Q: The target is a CBS domain protein from Actinomycetes: MKRRVRDVMTRDVVMVSVDSTLVAAARQMREHDIGDVFVLEDGRLFGVLTDRDIVVRAVARGLSPDVVTAGDICSRKLVTVSADDGEWYAVELMRLHTVRRLPVLDRERPVGVLSLGDLAIDLDRDSALATISAAPPNT

The starting binder is a nanobody: QVQLVESGGGLVQPRGSLRLSCAASGFSVSPSFMSWYRQAPGKEREMVSTISSRRGRTNYSDSVKGRFTISRDNAKNTVYLHMNSLKPEDTAVYYCNAMYWDFDPWGQGTQVTVSS

This is the structural model for those sequences.
Amino acid sequence: MKRRVRDVMTRDVVMVSVDSTLVAAARQMREHDIGDVFVLEDGRLFGVLTDRDIVVRAVARGLSPDVVTAGDICSRKLVTVSADDGEWYAVELMRLHTVRRLPVLDRERPVGVLSLGDLAIDLDRDSALATISAAPPNT
Amino acid sequence: QVQLVESGGGLVQPRGSLRLSCAASGFSVSPSFMSWYRQAPGKEREMVSTISSRRGRTNYSDSVKGRFTISRDNAKNTVYLHMNSLKPEDTAVYYCNAMYWDFDPWGQGTQVTVSS
């Protein structure tokens, strides 16, 4: 059975402002036990900031995380998915763009996040059911 | 073609001044997080100054604070580093860097030598 992104996504969306420091963003990541946050400008998705971005693009270059903001270094190349999209389309987007999480939008507003973990659990269950269903009759 | 080209380096006496230029082509400096770094012989590349992509907020390493000023001219698509009160310790190759979406270009560098 095909499921929609809204059926498997995580609805607890963690966000920071474009003006948030990297320290403030890192605190959100720690407090919610996540590796990325959405970066918003005026309520709209501006970009995505990862813990890897903070380490590689700021700390490793001697940039101060107390001064540099999420808006300064976040990824602006946004790969997103609609809450009404099929889950296999989301898998293909993750593969094609080499991303582990996708922001989920409903009418341009962030409503969730879809992770490889969410998809792996759901797709693995469907794959097991498909394997049983597709097995030929044996003696 | 995304490119950064530094210029304005040279030989200068202690307590002298220089202005470095970083001209960008293939992208705009206005929405970019722009930085100056330097690398002295035998040392790792270090941050000198940054200018924020959005509100023009500037930052400086402790070693240059009060002596160097970063600025941006959007009409010329160029970032400057105004260096005053130069010291022999400022001798290095100076590099410009931009963070522009998923591009992270560096210039080839310009040599600054402060005589002792």
């Amino acid at each position: 059975m095909k499921r929609r992104v809204r059926d498997v996504m995580t609805r607890d969306v963690v966000m920071v402002s474009v003006d948030s420091t990297l320290v403030a963003a890192a605190r959100q990541m720690r407090e919610h036990d996540i590796g990325d946050v959405f970066v918003l400008e005026d309520g709209r998705l501006f970009g995505v900031l990862t813990d890897r971005d903070i380490v590689v693009r700021a700390v490793a270059r001697g940039l101060s995380p107390d001064v540099v903001t999420a808006g300064d270094i976040c990824s602006r190349k946004l790969v997103t998915v609609s809450a009404d999209d099929g889950e296999w389309y989301a898998v293909e987007l993750m593969r094609l763009h080499t991303v582990r999480r996708l922001p989920v939008l409903d009418r341009e507003r962030p409503v969730g996040v879809l992770s490889l973990g969410d998809l792996a659990i759901d797709l693995d269950r469907d794959s097991a059911l498909a394997t049983i269903s597709a097995a030929p009759p044996n003696t | 073609q995304v490119q950064l080209v530094e210029s304005g380096g040279g030989l200068v006496q202690p307590r002298g001044s220089l202005r470095l230029s970083c001209a960008a082509s293939g992208f705009s400096v206005s929405p970019s997080f722009m930085s100056w770094y330097r690398q002295a012989p035998g040392k790792e590349r270090e941050m000198v100054s940054t200018i924020s992509s959005r509100r023009g907020r500037t930052n400086y390493s402790d070693s240059v604070k009060g002596r160097f000023t970063i600025s941006r001219d959007n009409a010329k698509n160029t970032v400057y580093l105004h260096m005053n009160s130069l010291k022999p310790e400022d001798t290095a190759v100076y590099y410009c860097n931009a963070m522009y979406w998923d591009f992270d270009p560096w210039g080839q560098g310009t040599q600054v030598t402060v005589s002792s």

How does it sit on the target?

A: Every structure and effect here is a computer prediction, with no laboratory measurement behind it. Numbering runs sequentially along each chain. In the binder's CDR2, Arg54 and Arg55 form salt bridges with target Glu41 and Asp19, while Ser52 and Ser53 hydrogen-bond to target Asp72. Phe33 in CDR1 rests on target Leu63, Val68 and Asp72. CDR3 meets a basic patch, where target Arg61 is held by binder Asn97, Met99 and Asp104, along with framework Tyr37.

Q: What does Arg55Leu + Trp101Tyr + Asp104Asn do to the binder?

A: Arg55 and Asp104 pair with target Asp19 and Arg61, while Trp101 lies against target Arg76. Computed binding goes down sharply, and no reliable pose emerges. Losing two salt bridges may be responsible, though the mutations cannot be separated. The parent sequence stays.

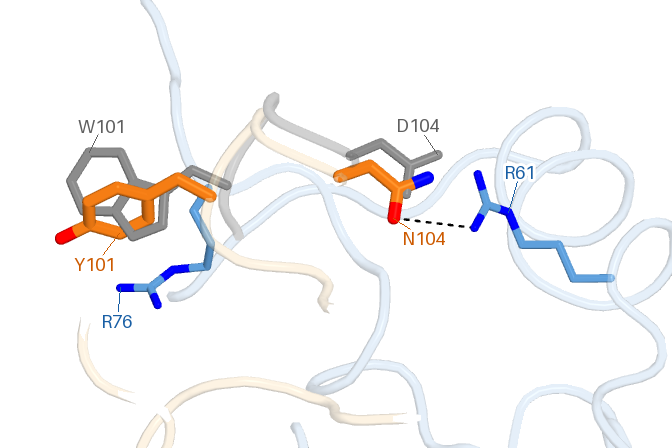
Trp101Tyr and Asp104Asn near target Arg61 and Arg76, with old side chains gray, new ones orange and target residues blue. Only one of the repeated predictions is pictured each time, with dashes for its possible hydrogen bonds; the text counts only contacts that most of the models share.

Q: And Met99Phe, in CDR3?

A: Met99 touches target Arg57, Arg61 and Ile73. The mutation is expected to enhance affinity, and this design becomes the parent sequence. Phe99 keeps the Arg57 and Ile73 contacts, and binder Ser53 gains a backbone hydrogen bond to target Asp72. A rigid ring probably fits this partly greasy surface better than flexible methionine.

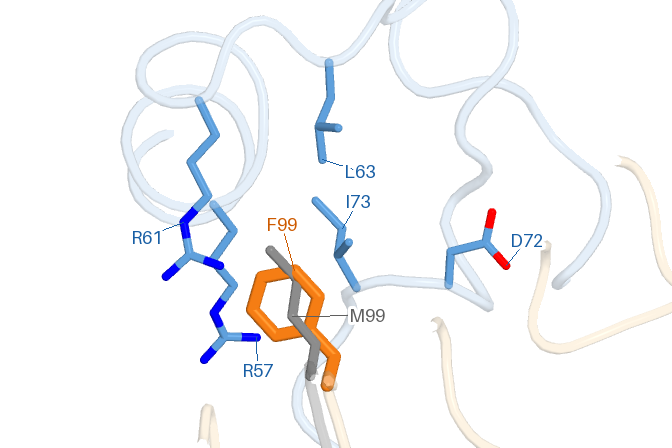
Met99Phe with target Arg57, Arg61 and Ile73.

Q: How does Ser53Thr + Arg54Gln + Phe99Tyr fare?

A: Ser53 bonds to target Asp72, Arg54 pairs with target Asp19 and Glu41, and Phe99 covers target Arg57 and Ile73. Computed binding goes far down, so the set is dropped. Without a dependable pose, the cause is unclear.

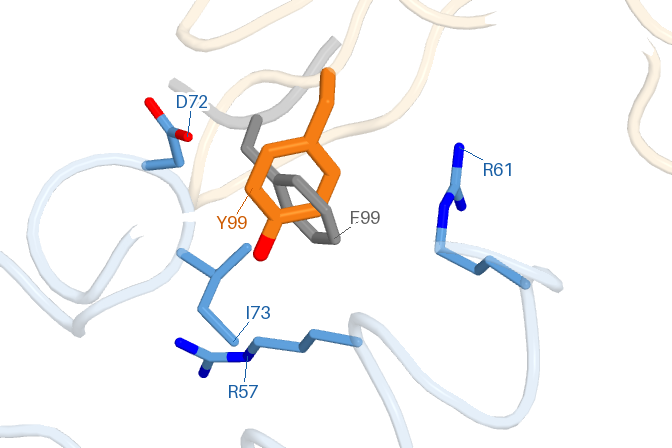
Phe99Tyr with target Arg57 and Ile73.

Q: What about Ser52Arg alone?

A: Ser52, in CDR2, hydrogen-bonds to target Asp72. The mutation is expected to reduce affinity greatly, and serine stays. Arg52 makes a salt bridge with Asp72 and bonds to the target's Val67 backbone, but binder Ser53 loses both bonds to Asp72, and binder Phe33 leaves target Val68. The long side chain seems to crowd out its neighbors despite its complementary charge.

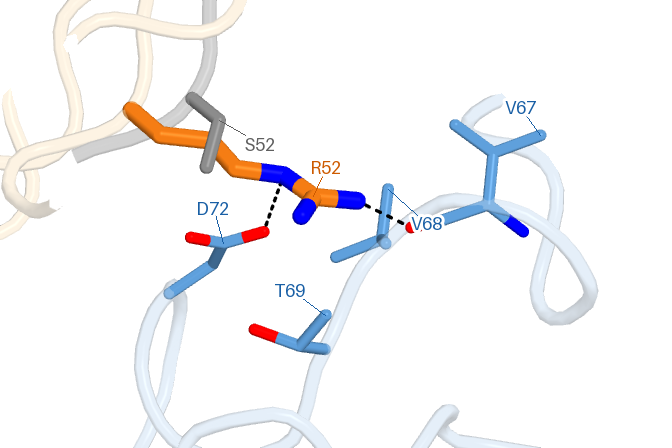
Ser52Arg with target Val67, Val68 and Asp72.

Q: What happens with Ser52Tyr + Asn97Asp + Phe99Tyr?

A: Ser52 and Asn97 hydrogen-bond to target Asp72 and Arg61 respectively, and Phe99 sits on target Arg57 and Ile73. Computed binding goes down steeply, and the design is discarded. Its placement is too uncertain to read, though bulk at position 52 is again a suspect.

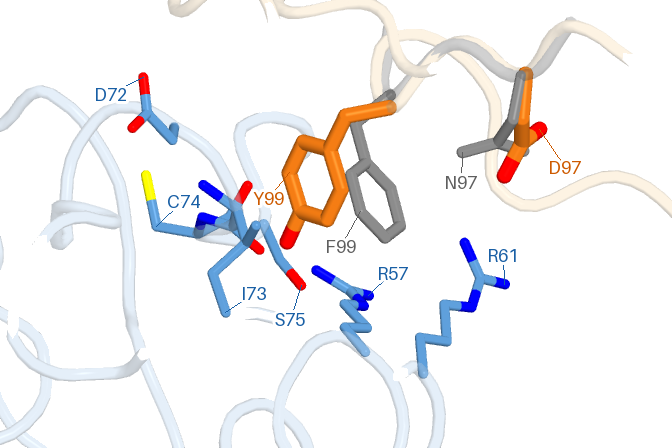
Phe99Tyr and Asn97Asp, overlaid on the earlier design's pose, near target Arg57, Arg61 and Ile73.

Q: What does Arg54Met change?

A: Arg54 leans on target Val18 and pairs with target Asp19 and Glu41. Computed binding is about level, so the parent sequence stands. Met54 touches target Val18 and Phe46, suggesting that hydrophobic contact can replace the salt bridges.

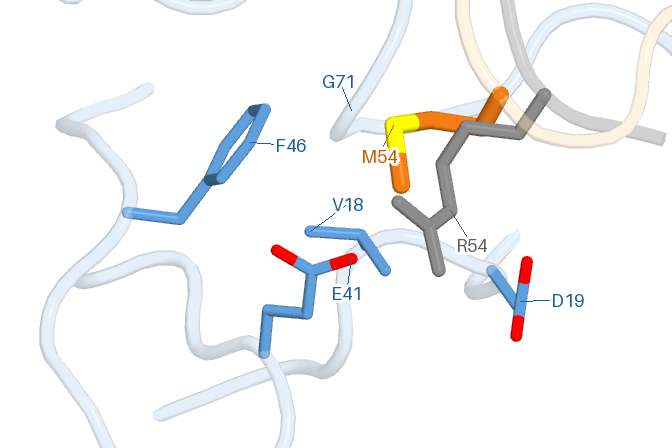
Arg54Met with target Val18, Asp19, Glu41 and Phe46.

Q: And Arg55Ala + Phe99Ser + Asp104Glu?

A: Arg55 and Asp104 bridge to target Asp19 and Arg61, while Phe99 contacts target Arg57 and Ile73. Together the mutations are expected to reduce affinity severely, and none is kept. Ala55 has no lasting partner, Ser99 bonds to target Arg61, and Glu104 pairs with target Arg57 and Arg61. These polar gains apparently cannot repay the lost ring and Asp19 bridge.

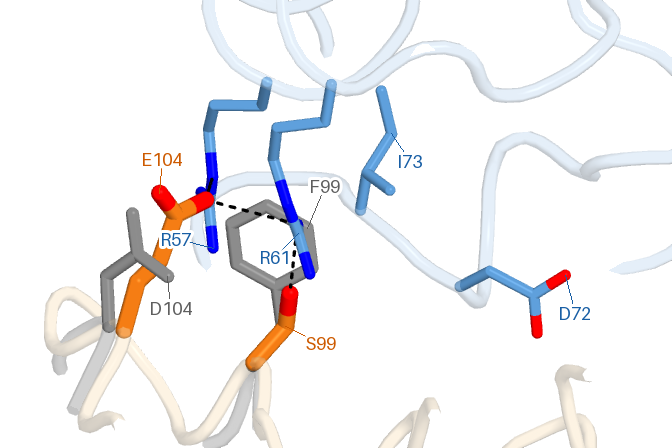
Phe99Ser and Asp104Glu with target Arg57, Arg61 and Ile73.

Q: How about Phe99Tyr + Trp101Arg + Phe103Leu, all in CDR3?

A: Phe99 lies on target Arg57 and Ile73, Trp101 touches target Arg76 and Lys77, and Phe103 has no stable contact. Computed binding goes up, and all three enter the parent sequence. Tyr99 keeps the ring's contacts, Leu103 stays unengaged, and Arg101 sits near the like charge of target Arg76. Binder Asp102 now meets target Ser75 and Arg76, bonding to the latter's backbone. That may outweigh the repulsion, but no single mutation can be credited.

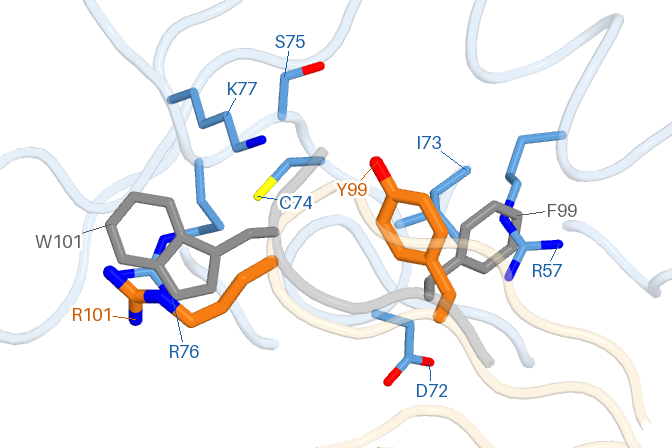
Phe99Tyr and Trp101Arg with target Arg57, Ile73, Arg76 and Lys77.

Q: What comes of Ser32Ala + Ser53Arg + Arg55Lys?

A: Ser32 in CDR1 has no steady partner, Ser53 bonds to target Asp72, and Arg55 pairs with target Asp19. The trio is expected to enhance affinity and is carried forward. Ala32 remains free, and Lys55 preserves the bridge. Arg53 keeps the backbone bond to Asp72, pairs with target Glu41 and lies along target Phe46, Gly71 and Asp72. That reach is a plausible explanation, though it is not isolated.

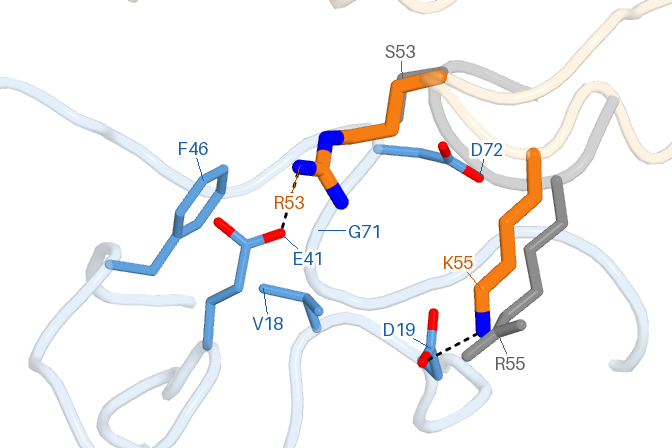
Ser53Arg and Arg55Lys with target Asp19, Glu41, Phe46 and Asp72.

Q: And Arg53Ser + Arg57Leu + Asp102Leu?

A: Arg53 spans target Glu41, Phe46, Gly71 and Asp72, and the binder's own Arg57 touches target Val67. Asp102 lies along target Ser75 to Lys77, with two bonds to the backbone there. Computed binding goes down heavily, leaving the parent sequence unchanged. Ser53 holds only Asp72, Leu57 loses contact, and Leu102 touches Ser75 and Lys77 without hydrogen bonds. Any of these losses could matter.

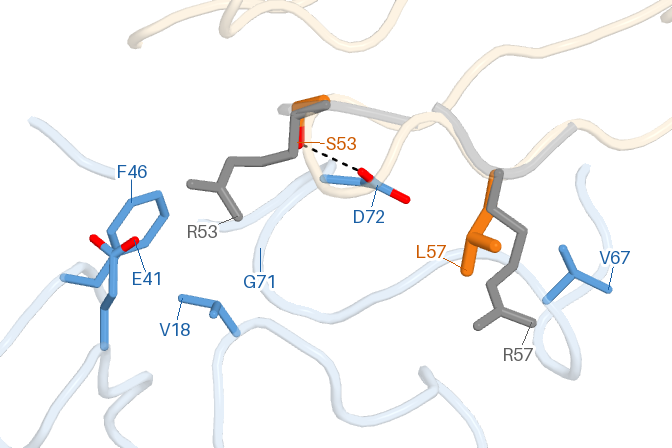
Arg53Ser and Arg57Leu with target Glu41, Phe46, Val67 and Asp72.

Q: What about Tyr99Val + Asp102Arg + Asp104Glu?

A: Tyr99 covers target Arg57 and Ile73, now also bonding to that arginine and the target's Cys74 backbone. Asp102 holds target Ser75 to Lys77, and Asp104 pairs with target Arg61. A large reduction in affinity is expected, so the design is set aside. No trustworthy pose results, perhaps because the ring is gone and Arg102 would face positive charges.

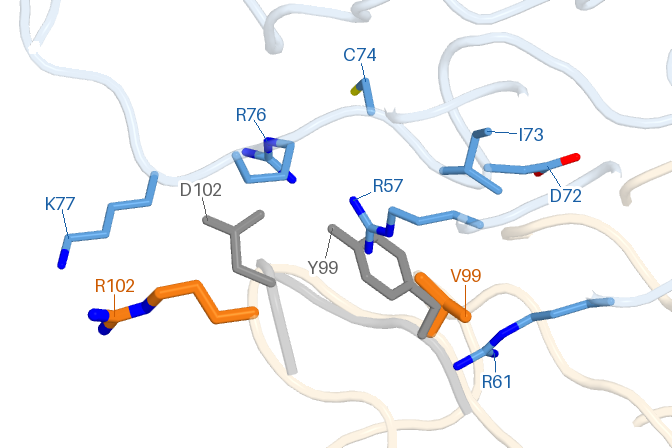
Tyr99Val and Asp102Arg with target Arg57, Ile73, Arg76 and Lys77.

Q: How does Asn97Ser + Tyr99Phe + Asp102Lys compare?

A: Asn97 bonds to target Arg61, Tyr99 to target Arg57 and Cys74, and Asp102 to the backbone of target Arg76 and Lys77. Computed binding goes down a long way, and nothing is adopted. Ser97 keeps its bond and Phe99 its packing, but Lys102 only grazes target Arg57 and Ser75, and binder Lys55 loses target Asp19. Repulsion between Lys102 and the basic target loop is a likely contributor.

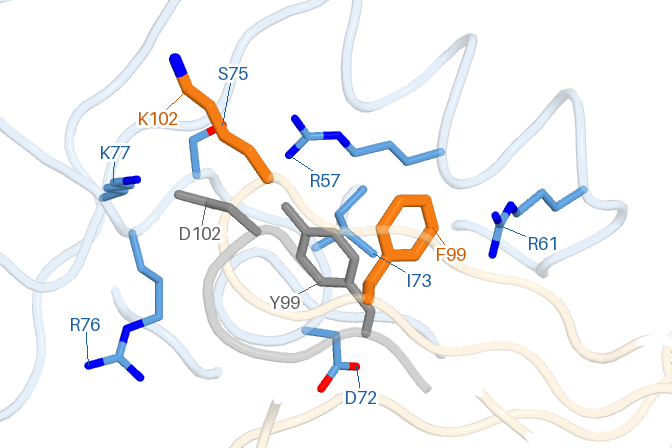
Tyr99Phe and Asp102Lys with target Arg57, Ile73, Arg76 and Lys77.

Q: And Tyr99Phe by itself?

A: Tyr99 both packs against the target and hydrogen-bonds to its Arg57 and Cys74. Computed binding holds roughly steady, and tyrosine is retained. Phe99 loses the bonds but still covers target Arg57 and Ile73. The hydroxyl looks dispensable, which points to position 97 or 102 in the previous design.

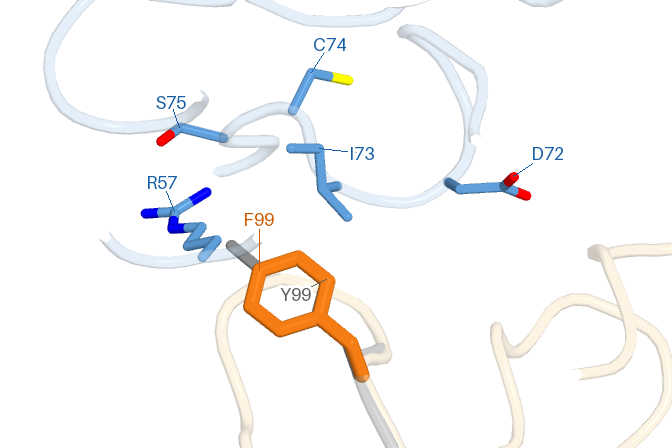
Tyr99Phe with target Arg57, Ile73 and Cys74.

Q: What does Pro31Asp do in CDR1?

A: Pro31 makes no consistent target contact. Little change in affinity is expected, and proline stays. Asp31 also finds no partner. Binder Arg53 loses some packing and Tyr99 its bond to target Cys74, at no evident cost.

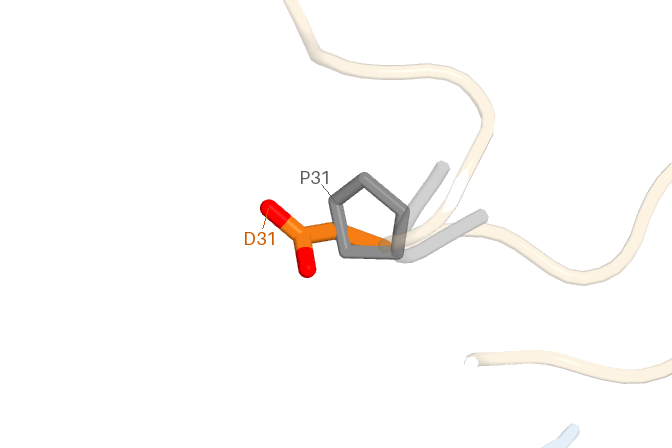
Pro31Asp, with no target residue near enough to draw.

Q: What about Tyr99Gln?

A: Tyr99 rests on target Arg57 and Ile73, with bonds to that arginine and target Cys74. Computed binding goes down, and the mutation is rejected. Gln99 bonds to target Arg57 and its backbone but leaves Ile73, as does binder Phe33, and binder Asp102 loses some packing. Hydrogen bonds seem a poor substitute for the ring.

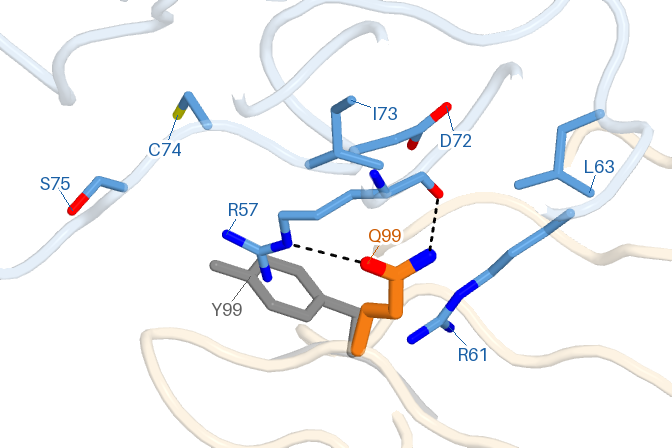
Tyr99Gln with target Arg57, Ile73 and Cys74.

Q: Which design comes out best overall?

A: The one carrying Ser32Ala + Ser53Arg + Arg55Lys + Met99Tyr + Trp101Arg + Phe103Leu: QVQLVESGGGLVQPRGSLRLSCAASGFSVSPAFMSWYRQAPGKEREMVSTISRRKGRTNYSDSVKGRFTISRDNAKNTVYLHMNSLKPEDTAVYYCNAYYRDLDPWGQGTQVTVSS

Its interface is confidently modelled, and its computed binding is far above that of the start.

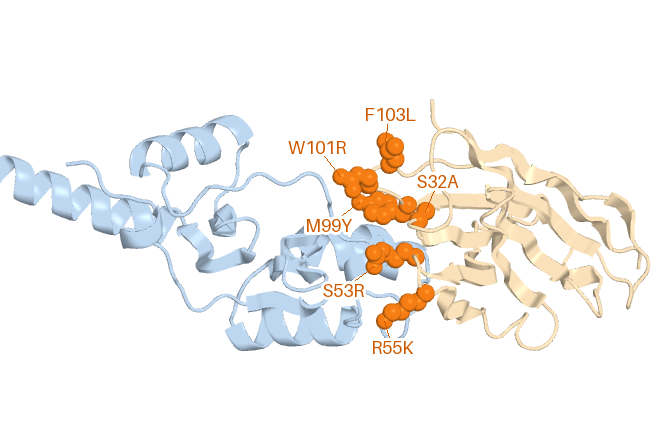
The final complex, with the target pale blue, the binder pale orange and side chains differing from the start as orange spheres.

Q: What does this target want from a binder?

A: The predictions most clearly favor an aromatic ring at binder position 99, over target Arg57 and Ile73, with Phe and Tyr about equal. They also favor a small Ser52 beside target Asp72, and tolerate either Arg or Met at position 54.

On evidence from combined mutations, they favor Arg53 toward target Glu41 and Phe46, a positive residue at 55 for target Asp19, and Asp102 along the target's Ser75 to Lys77 loop. The best design also keeps Asn97 and Asp104 on target Arg61, and Phe33 on the hydrophobic patch around target Leu63 and Val68.

They argue against bulk at 52, trading the ring at 99 for a small or polar side chain, and probably positive charge at 102. A new salt bridge is not expected to help if it displaces neighboring contacts.